# Reshaping a minibinder's interface with a Pseudomonas cold-shock domain

The target is a cold-shock domain (CSD) protein from Pseudomonas, and the sequence used here may cover just one of its domains.

Target sequence: MSATTGKTGKVVEYDEEEHYGYIDYKHNGKRVYLPHEQAKGLGLEDDTEVTFDITMVDSVPHATNVKRK

Starting minibinder, 90 residues: SSKALEEIKRVIKEQLEEMLEAMEEKEEPLKPRTVRLKDENGKEVRVRVMPMGEKQEDGYALILIDSKDNEVFILIENEEQARKLIELLQ

Predicted complex (target, then binder):
Amino acid sequence: MSATTGKTGKVVEYDEEEHYGYIDYKHNGKRVYLPHEQAKGLGLEDDTEVTFDITMVDSVPHATNVKRK
Amino acid sequence: SSKALEEIKRVIKEQLEEMLEAMEEKEEPLKPRTVRLKDENGKEVRVRVMPMGEKQEDGYALILIDSKDNEVFILIENEEQARKLIELLQ
């Protein structure tokens, strides 16, 4: 398992109207951002378990390749 | 129009002022929030604020989102950075 791929975590503070939130996973001390493009269409809500990779955008860790577990 | 741009700037400034107040006075960061606006062409713009952790020292992301979901991220790590951006928006 690499430092930025194949991670597992739970969706938290998810906004069901805007389809963004966090994954309960820290990368370099910051919570991983779950962007709309990754979250839409997956039927996510708080506590949904997902697998994901981490991509840094402007020093913010982003969840990419997000799938329901 | 210039009115749409000024409204966007006003909203950004408000979010930064709330961040600064929270950084100075509160233990818990602000909750994530999104403000929806329109640009000069009537297209949707969103201004989003997200804390980057459980503590104020973890900073915030200020996120500007256009109508095609393109995002620009501005990381606000501390009070000084928040103040500088507020000044630039005067």
């Amino acid at each position: 398992m690499s430092a930025t791929t194949g991670k597992t975590g739970k969706v938290v503070e998810y906004d069901e109207e805007e389809h963004y939130g966090y994954i309960d996973y820290k990368h370099n001390g910051k919570r991983v951002y779950l962007p709309h493009e990754q979250a839409k269409g997956l039927g996510l809500e708080d506590d949904t378990e997902v697998t994901f990779d981490i991509t840094m955008v402007d020093s913010v860790p982003h969840a990419t390749n997000v799938k329901r577990k | 129009s210039s009115k749409a741009l000024e409204e966007i700037k006003r909203v950004i400034k408000e979010q930064l002022e709330e961040m600064l107040e929270a950084m100075e006075e509160k233990e818990e960061p602000l909750k994530p929030r999104t403000v929806r606006l329109k640009d000069e062409n009537g297209k949707e713009v969103r201004v989003r604020v997200m804390p980057m952790g459980e503590k104020q020292e973890d900073g915030y992301a200020l996120i500007l989102i256009d109508s095609k979901d393109n995002e620009v991220f501005i990381l606000i790590e501390n009070e000084e950075q928040a103040r500088k951006l507020i000044e630039l928006l005067q």

The site consists largely of target loops, which display the rings of Tyr20, Tyr22 and Tyr33 along with charged Glu18, Lys30, Arg31 and Asp58. A target strand adds Val60 and His62. The binder meets this surface with its four strands and their loops.

Nothing here has been assayed: every structure and every effect on binding is a computed prediction. Each design is compared with the parent sequence, meaning the best one up to that point, and every swap is in the binder.

## 1. R33V

Taken on its own, R33V is predicted to be binding-neutral. Binder Arg33, in the first strand, only grazes target Tyr20, so there may be little to lose by removing its long, charged side chain. The variant cannot be placed reliably on the target, leaving valine's contacts unknown. The starting design remains the parent sequence.

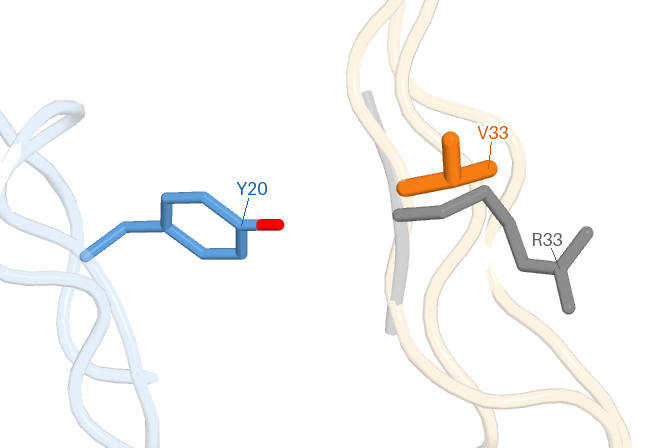
R33V near target Tyr20, with the old side chain in gray, the new one in orange and the target's residues in blue. These views use one predicted model apiece and draw its polar contacts as dashes; the discussion ignores those that don't recur across predictions.

## 2. R36Q/P51E

For R36Q/P51E, the computed verdict is destabilizing for binding. In the parent sequence, first-strand Arg36 forms a salt bridge with target Glu18, while second-strand Pro51 rests against target Tyr22 and makes a backbone hydrogen bond to it. Glutamine lacks the charge for the bridge, and glutamate replaces a nonpolar ring with an acid. Either could be costly, but no dependable structure shows what happens. Both swaps are dropped.

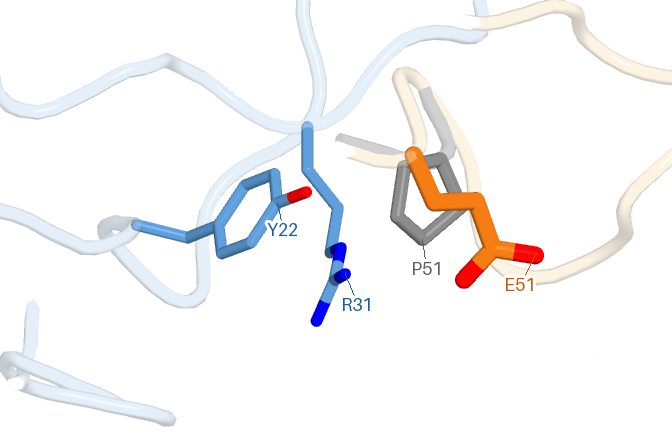
P51E with target Tyr22 and Arg31.

## 3. E54D

All told, the E54D variant is expected to bind the target about as well as the parent sequence. Binder Glu54 sits in a loop with no lasting partner, whereas the shorter aspartate forms a salt bridge with target Arg31. Such a pair may only just repay the cost of shedding water from its charges. Glutamate stays.

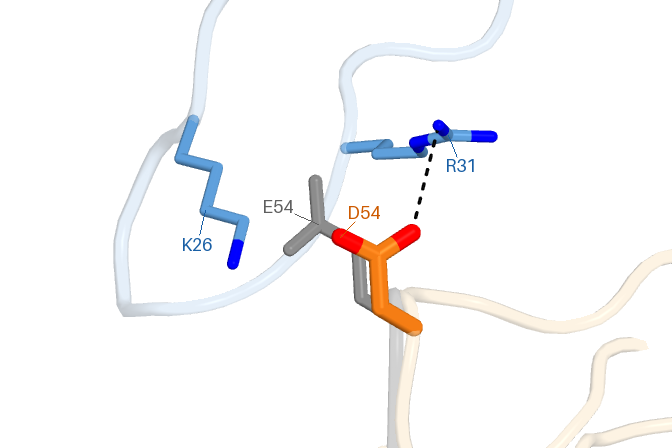
E54D with target Lys26 and Arg31.

## 4. D58E

By itself, D58E appears binding-neutral in the model. The binder's loop residue Asp58 brushes target Gly29 and Lys30, and glutamate, longer by one carbon, reaches target Lys26 to form a salt bridge. Pinning down two flexible side chains may offset their attraction. The swap is not kept.

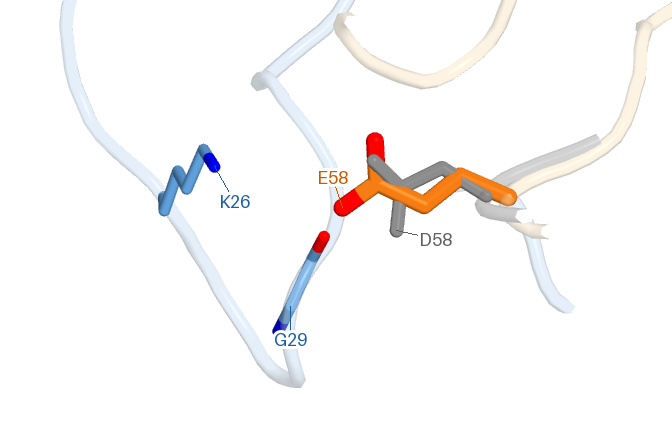
The binder's D58E swap with target Lys26 and Gly29.

## 5. F73T

The change is F73T, and the predicted verdict is strongly stabilizing for binding. Binder Phe73, in the fourth strand, lies against target Tyr33, Asp58, Val60 and His62. Threonine retains only Val60 and His62, but contacts appear elsewhere: binder Asp58 makes a backbone hydrogen bond to target Lys30, binder Ala61 meets target Val60, and binder Asp69 hydrogen-bonds to target His36.

The bulky ring may have been propping the surfaces apart, while a small residue well suited to strands lets them settle together. A side chain with many neighbors is not necessarily a helpful one. This design becomes the parent sequence.

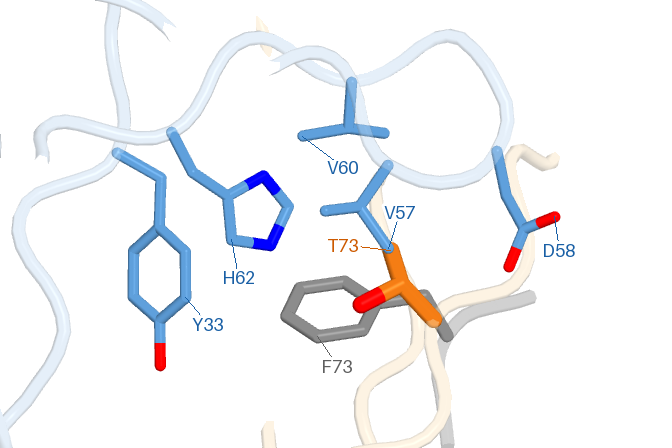
F73T among target Tyr33, Val57, Asp58, Val60 and His62.

## 6. D58M/A61R

Overall, the D58M/A61R variant is predicted to bind far more weakly. Binder Asp58 has a backbone hydrogen bond to target Lys30, and binder Ala61, in the third strand, sits against target Val60. Arginine plausibly brings too much bulk and charge to that nonpolar contact. However, the variant's placement is uncertain and the methionine may also contribute. Neither swap is retained.

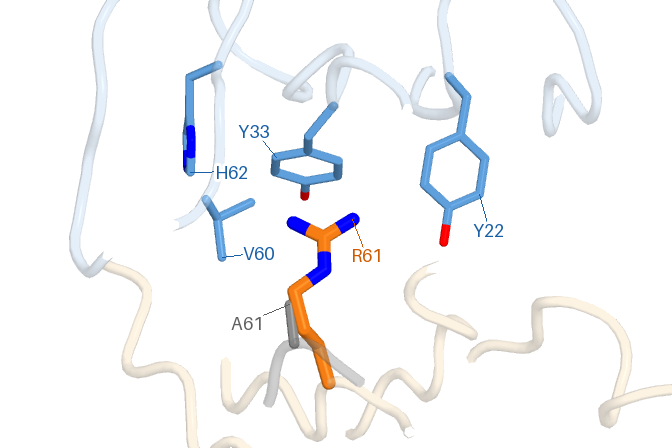
A61R with target Tyr22, Tyr33, Val60 and His62.

## 7. G53V/I63L

Taken as a pair, G53V/I63L appears to disfavor modelled binding heavily. Binder Leu63 contacts target Tyr33 from the third strand, as isoleucine does. In the binder's loop, Gly53 skims target Arg31, whereas valine skims target Gly29 and Lys30.

The surroundings shift more. Binder Met52 leaves target Lys30 for Tyr22 and Tyr33, binder Asp58 and Ala61 lose their partners, and binder Leu30 gains a backbone hydrogen bond to target Arg31. A stiffer loop or altered branching in the strand could be reseating the binder. The parent sequence stands.

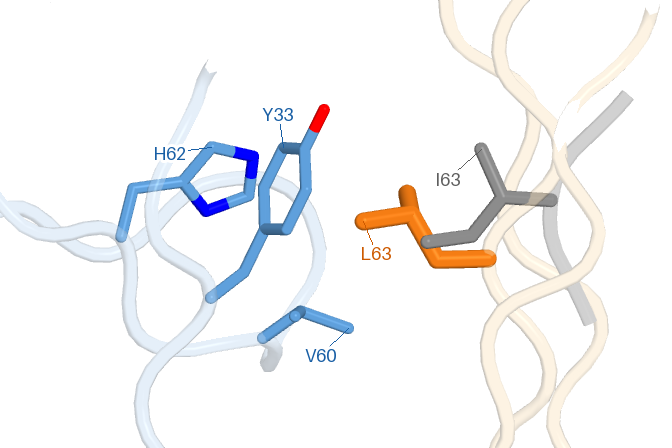
I63L with target Tyr33, Val60 and His62, with the old binder superimposed on the new pose.

## 8. R48W

On R48W, the computed verdict is strongly destabilizing for binding. Binder Arg48, in the second strand, lies along target Tyr20 and Tyr33 and hydrogen-bonds to the latter. Tryptophan still touches both rings and reaches target His36, but loses that bond. A new hydrogen bond from binder Glu71 to target His62 does not compensate. These tyrosines seem to suit arginine's flexible stem and charged, flat tip better than a rigid double ring, and arginine stays.

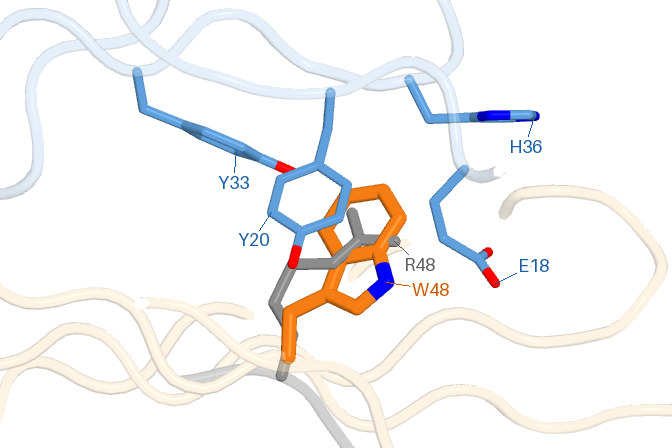
R48W with target Glu18, Tyr20, Tyr33 and His36.

## 9. M23F/Q81E

In sum, the M23F/Q81E variant is predicted to bind much as the parent sequence does. Binder Met23 and Gln81 lie in the first and second helices, and neither position engages the target consistently before or after. That probably explains why an added ring and charge matter so little. Both are left behind.

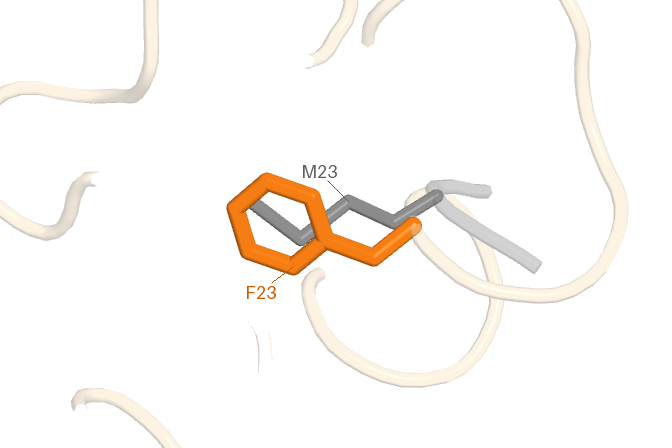
M23F, with no target residue near enough to be drawn.

## 10. P51Q

Considered alone, P51Q is predicted to disfavor binding. Binder Gln51 keeps proline's backbone hydrogen bond to target Tyr22 and adds one to target Arg31. Binder Pro32 and Glu54 also pick up target Tyr20 and Lys26, respectively. Yet the hydrogen bonds from binder Asp58 to target Lys30 and from binder Asp69 to target His36 disappear. Proline's rigidity may hold the strand in a shape that serves the wider interface, and it is retained.

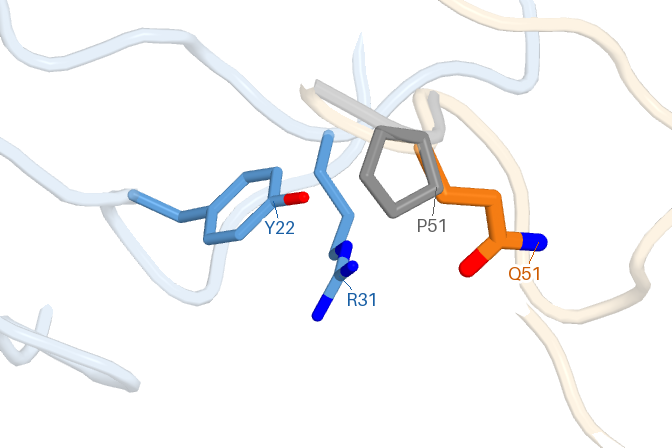
P51Q with target Tyr22 and Arg31.

## 11. K55T/I74K

The change is K55T/I74K, and the modelled verdict is stabilizing for binding. Binder loop position 55 has no persistent target partner as either lysine or threonine. In the fourth strand, binder Ile74 has none either, while its lysine replacement just reaches target Asp58. Attraction between opposite charges is conceivable, but so faint a contact does not explain the gain, and neither swap can be credited alone. Both join F73T in the new parent sequence.

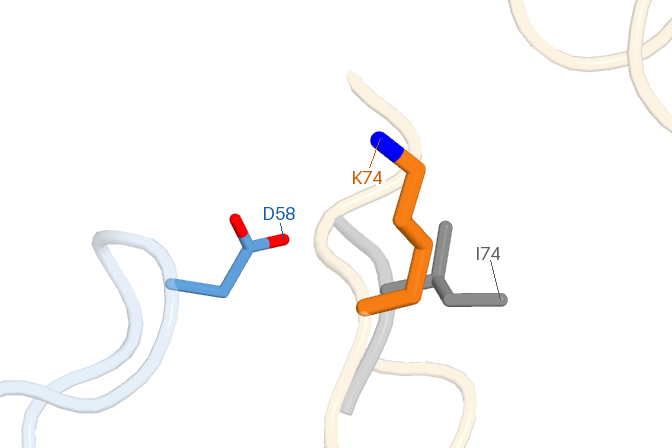
I74K near target Asp58.

## 12. R48H/E71P

All told, the R48H/E71P variant is expected to bind much more weakly. Binder His48 keeps arginine's contact with target Tyr20 and a hydrogen bond to target Tyr33, but no longer lies against the Tyr33 ring. Binder Glu71, in the fourth strand, both touches and hydrogen-bonds to that tyrosine, whereas proline merely brushes target Glu37.

Although binder Arg46 now engages target His36, a looser hold on target Tyr33 is a plausible cost, and proline may also distort the strand. The pair is discarded.

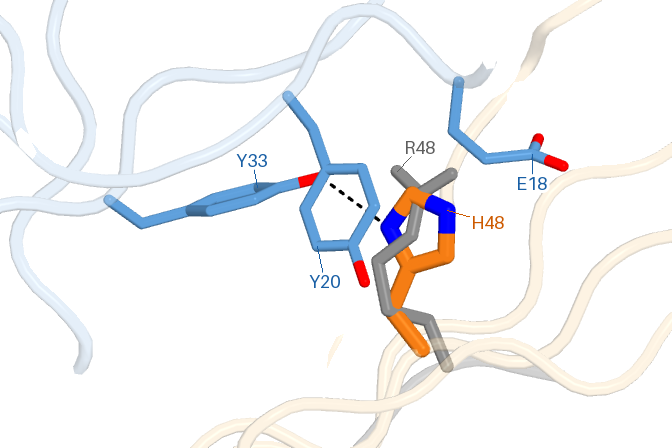
R48H with target Glu18, Tyr20 and Tyr33.

## 13. R48M/D69E

Taken together, R48M/D69E appears to disfavor binding in the model. Binder Met48 covers target Tyr20 and Tyr33 without arginine's hydrogen bond. At fourth-strand position 69, glutamate trades aspartate's hydrogen bond to target His36 for simple contact, and remains near the like charge of target Glu37. Binder Glu71 also stops resting against target Tyr33. Losing either hydrogen bond could matter, and the parent sequence is unchanged.

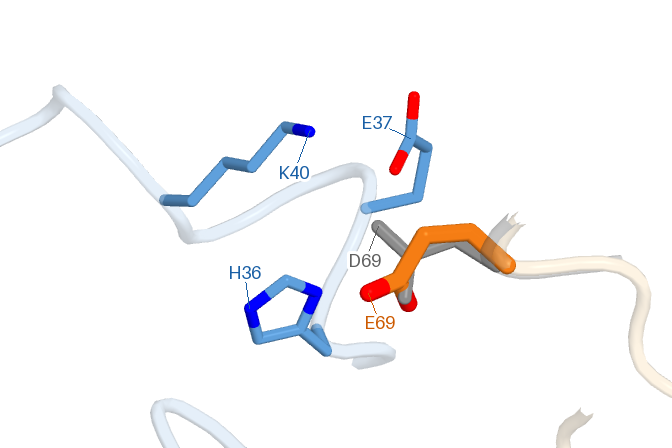
D69E with target His36, Glu37 and Lys40.

## 14. R48Y/E71D

For R48Y/E71D, the predicted verdict is sharply destabilizing for binding. Binder Tyr48 retains only target Tyr20, and the shortened Asp71 just skirts target Tyr33 and Pro35. Both positions thus give up their hydrogen bonds and close contact with target Tyr33, a likely source of the decline. Elsewhere, binder Leu75 gains target Lys30, and binder Met52 no longer rests against target Arg31. Neither swap goes forward.

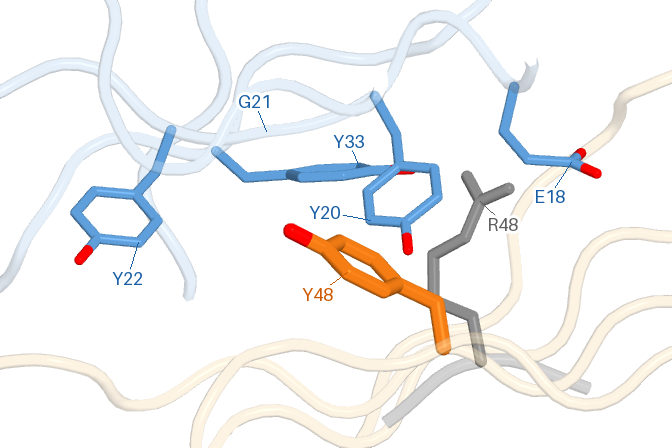
R48Y with target Glu18, Tyr20, Gly21, Tyr22 and Tyr33.

## 15. R33K/L75M

On balance, the R33K/L75M variant is predicted to bind about as well as the parent sequence. Binder Lys33, like arginine, hardly reaches target Tyr20. In the fourth strand, binder Met75 preserves leucine's backbone hydrogen bond to target Asp58 and contact with Val60, and adds target Lys30 and Ser59. Binder Met52 meanwhile loses target Lys30, so contact may simply be redistributed. The swaps are not adopted.

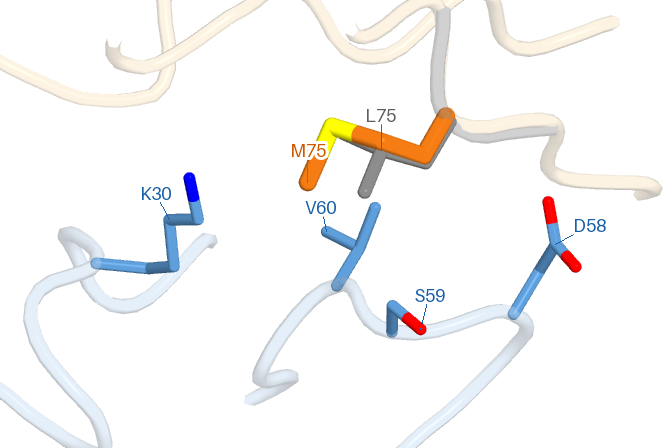
L75M with target Lys30, Asp58, Ser59 and Val60.

## 16. R33L

In isolation, R33L appears neutral for computed binding. Binder Leu33 is as marginal a neighbor of target Tyr20 as arginine is, which suggests that the position contributes little. Binder Asp69 loses its hydrogen bond to target His36 without evident cost, a caution against blaming that bond alone in designs 10 and 13. The parent sequence holds.

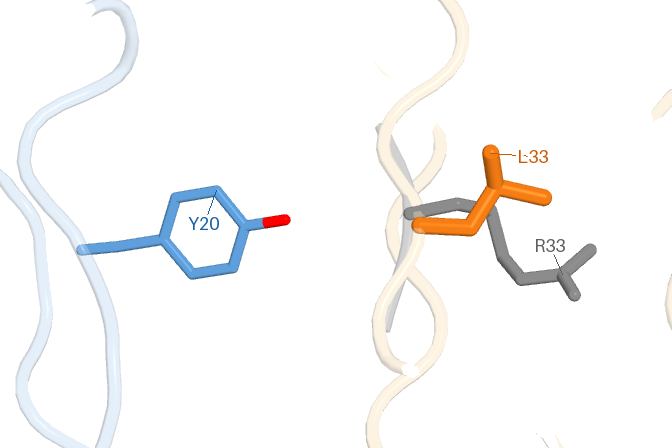
R33L near target Tyr20.

## 17. D58E/L75V

With D58E/L75V, the modelled verdict is strongly destabilizing for binding. Binder Glu58 keeps the backbone hydrogen bond to target Lys30. Binder Val75 keeps leucine's links to target Asp58 and Val60 and adds Ser59, so the contacts do not explain the drop. Suspicion falls on the shorter valine because D58E is neutral in design 4, but that comparison uses an earlier parent sequence. Both swaps are set aside.

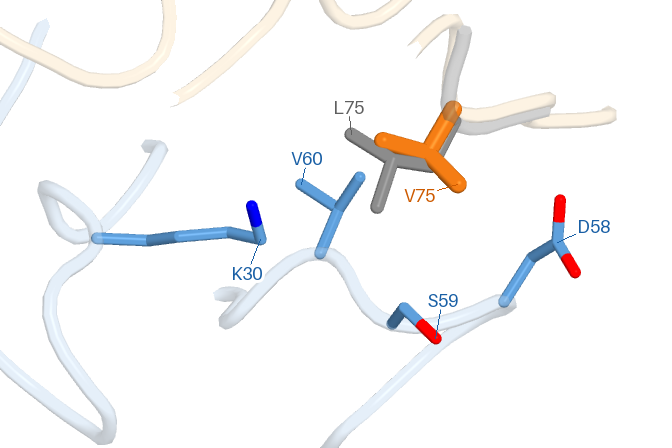
L75V with target Lys30, Asp58, Ser59 and Val60.

## 18. M52R/L75I

Altogether, the M52R/L75I variant is predicted to bind far more weakly. Binder loop residue Met52 nestles among target Lys30, Arg31 and Val60, with a backbone-to-backbone hydrogen bond to Arg31, while binder Leu75 engages target Asp58 and Val60. No trustworthy arrangement emerges for the variant. Arginine may be repelled by the target's positive charges, and isoleucine, branched near the backbone like valine, may fit poorly. The parent sequence is kept.

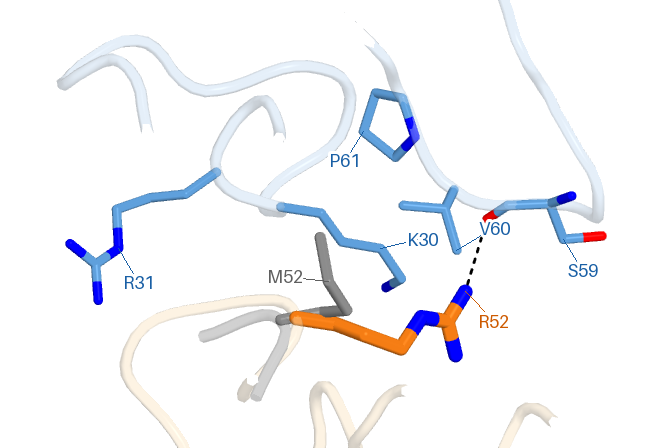
M52R with target Lys30, Arg31, Ser59, Val60 and Pro61.

## The resulting binder

The best design overall is design 11, which carries K55T/F73T/I74K. It is predicted to bind far better than the start, and its interface is modelled with confidence.

Final sequence: SSKALEEIKRVIKEQLEEMLEAMEEKEEPLKPRTVRLKDENGKEVRVRVMPMGETQEDGYALILIDSKDNEVTKLIENEEQARKLIELLQ

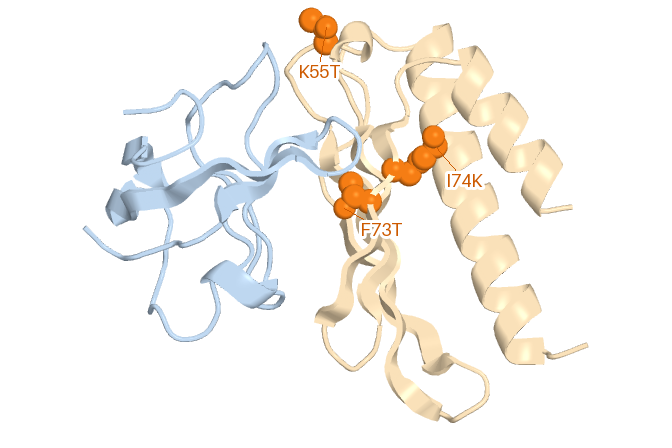
The whole final complex, with the target in pale blue, the binder in pale orange and side chains that differ from the start as orange spheres.

## What this target wants from a binder

The predictions favor covering the target's tyrosines with a mix of nonpolar contact and hydrogen bonds. Binder Met50 spans target Tyr20, Gly21, Tyr22 and Tyr33, supported by binder Pro32, Thr34, Pro51 and Ile63. Binder Arg48 and Glu71 both hydrogen-bond to target Tyr33, and binder Arg36 pairs with target Glu18. Every design replacing binder Arg48 fares worse, although only tryptophan is tested alone.

Around target Val60 and His62, the predictions favor modest size. The clearest case is binder Thr73, which in the final complex touches both residues and target Val57, and hydrogen-bonds to His62. Small Ala61 and nonpolar Met52 and Leu75 complete this part of the binder, with methionine apparently tolerated at 75. Binder Thr55 and Lys74 are favored as a pair, for unclear reasons.

The predictions argue against phenylalanine at binder position 73 and against replacing Pro51. Less certainly, since the swaps come in pairs, they discourage arginine at 52 or 61, proline or aspartate at 71, valine or isoleucine at 75, and G53V/I63L. Varying binder position 33 or adding salt bridges from the loop at 54 or 58 brings no predicted gain.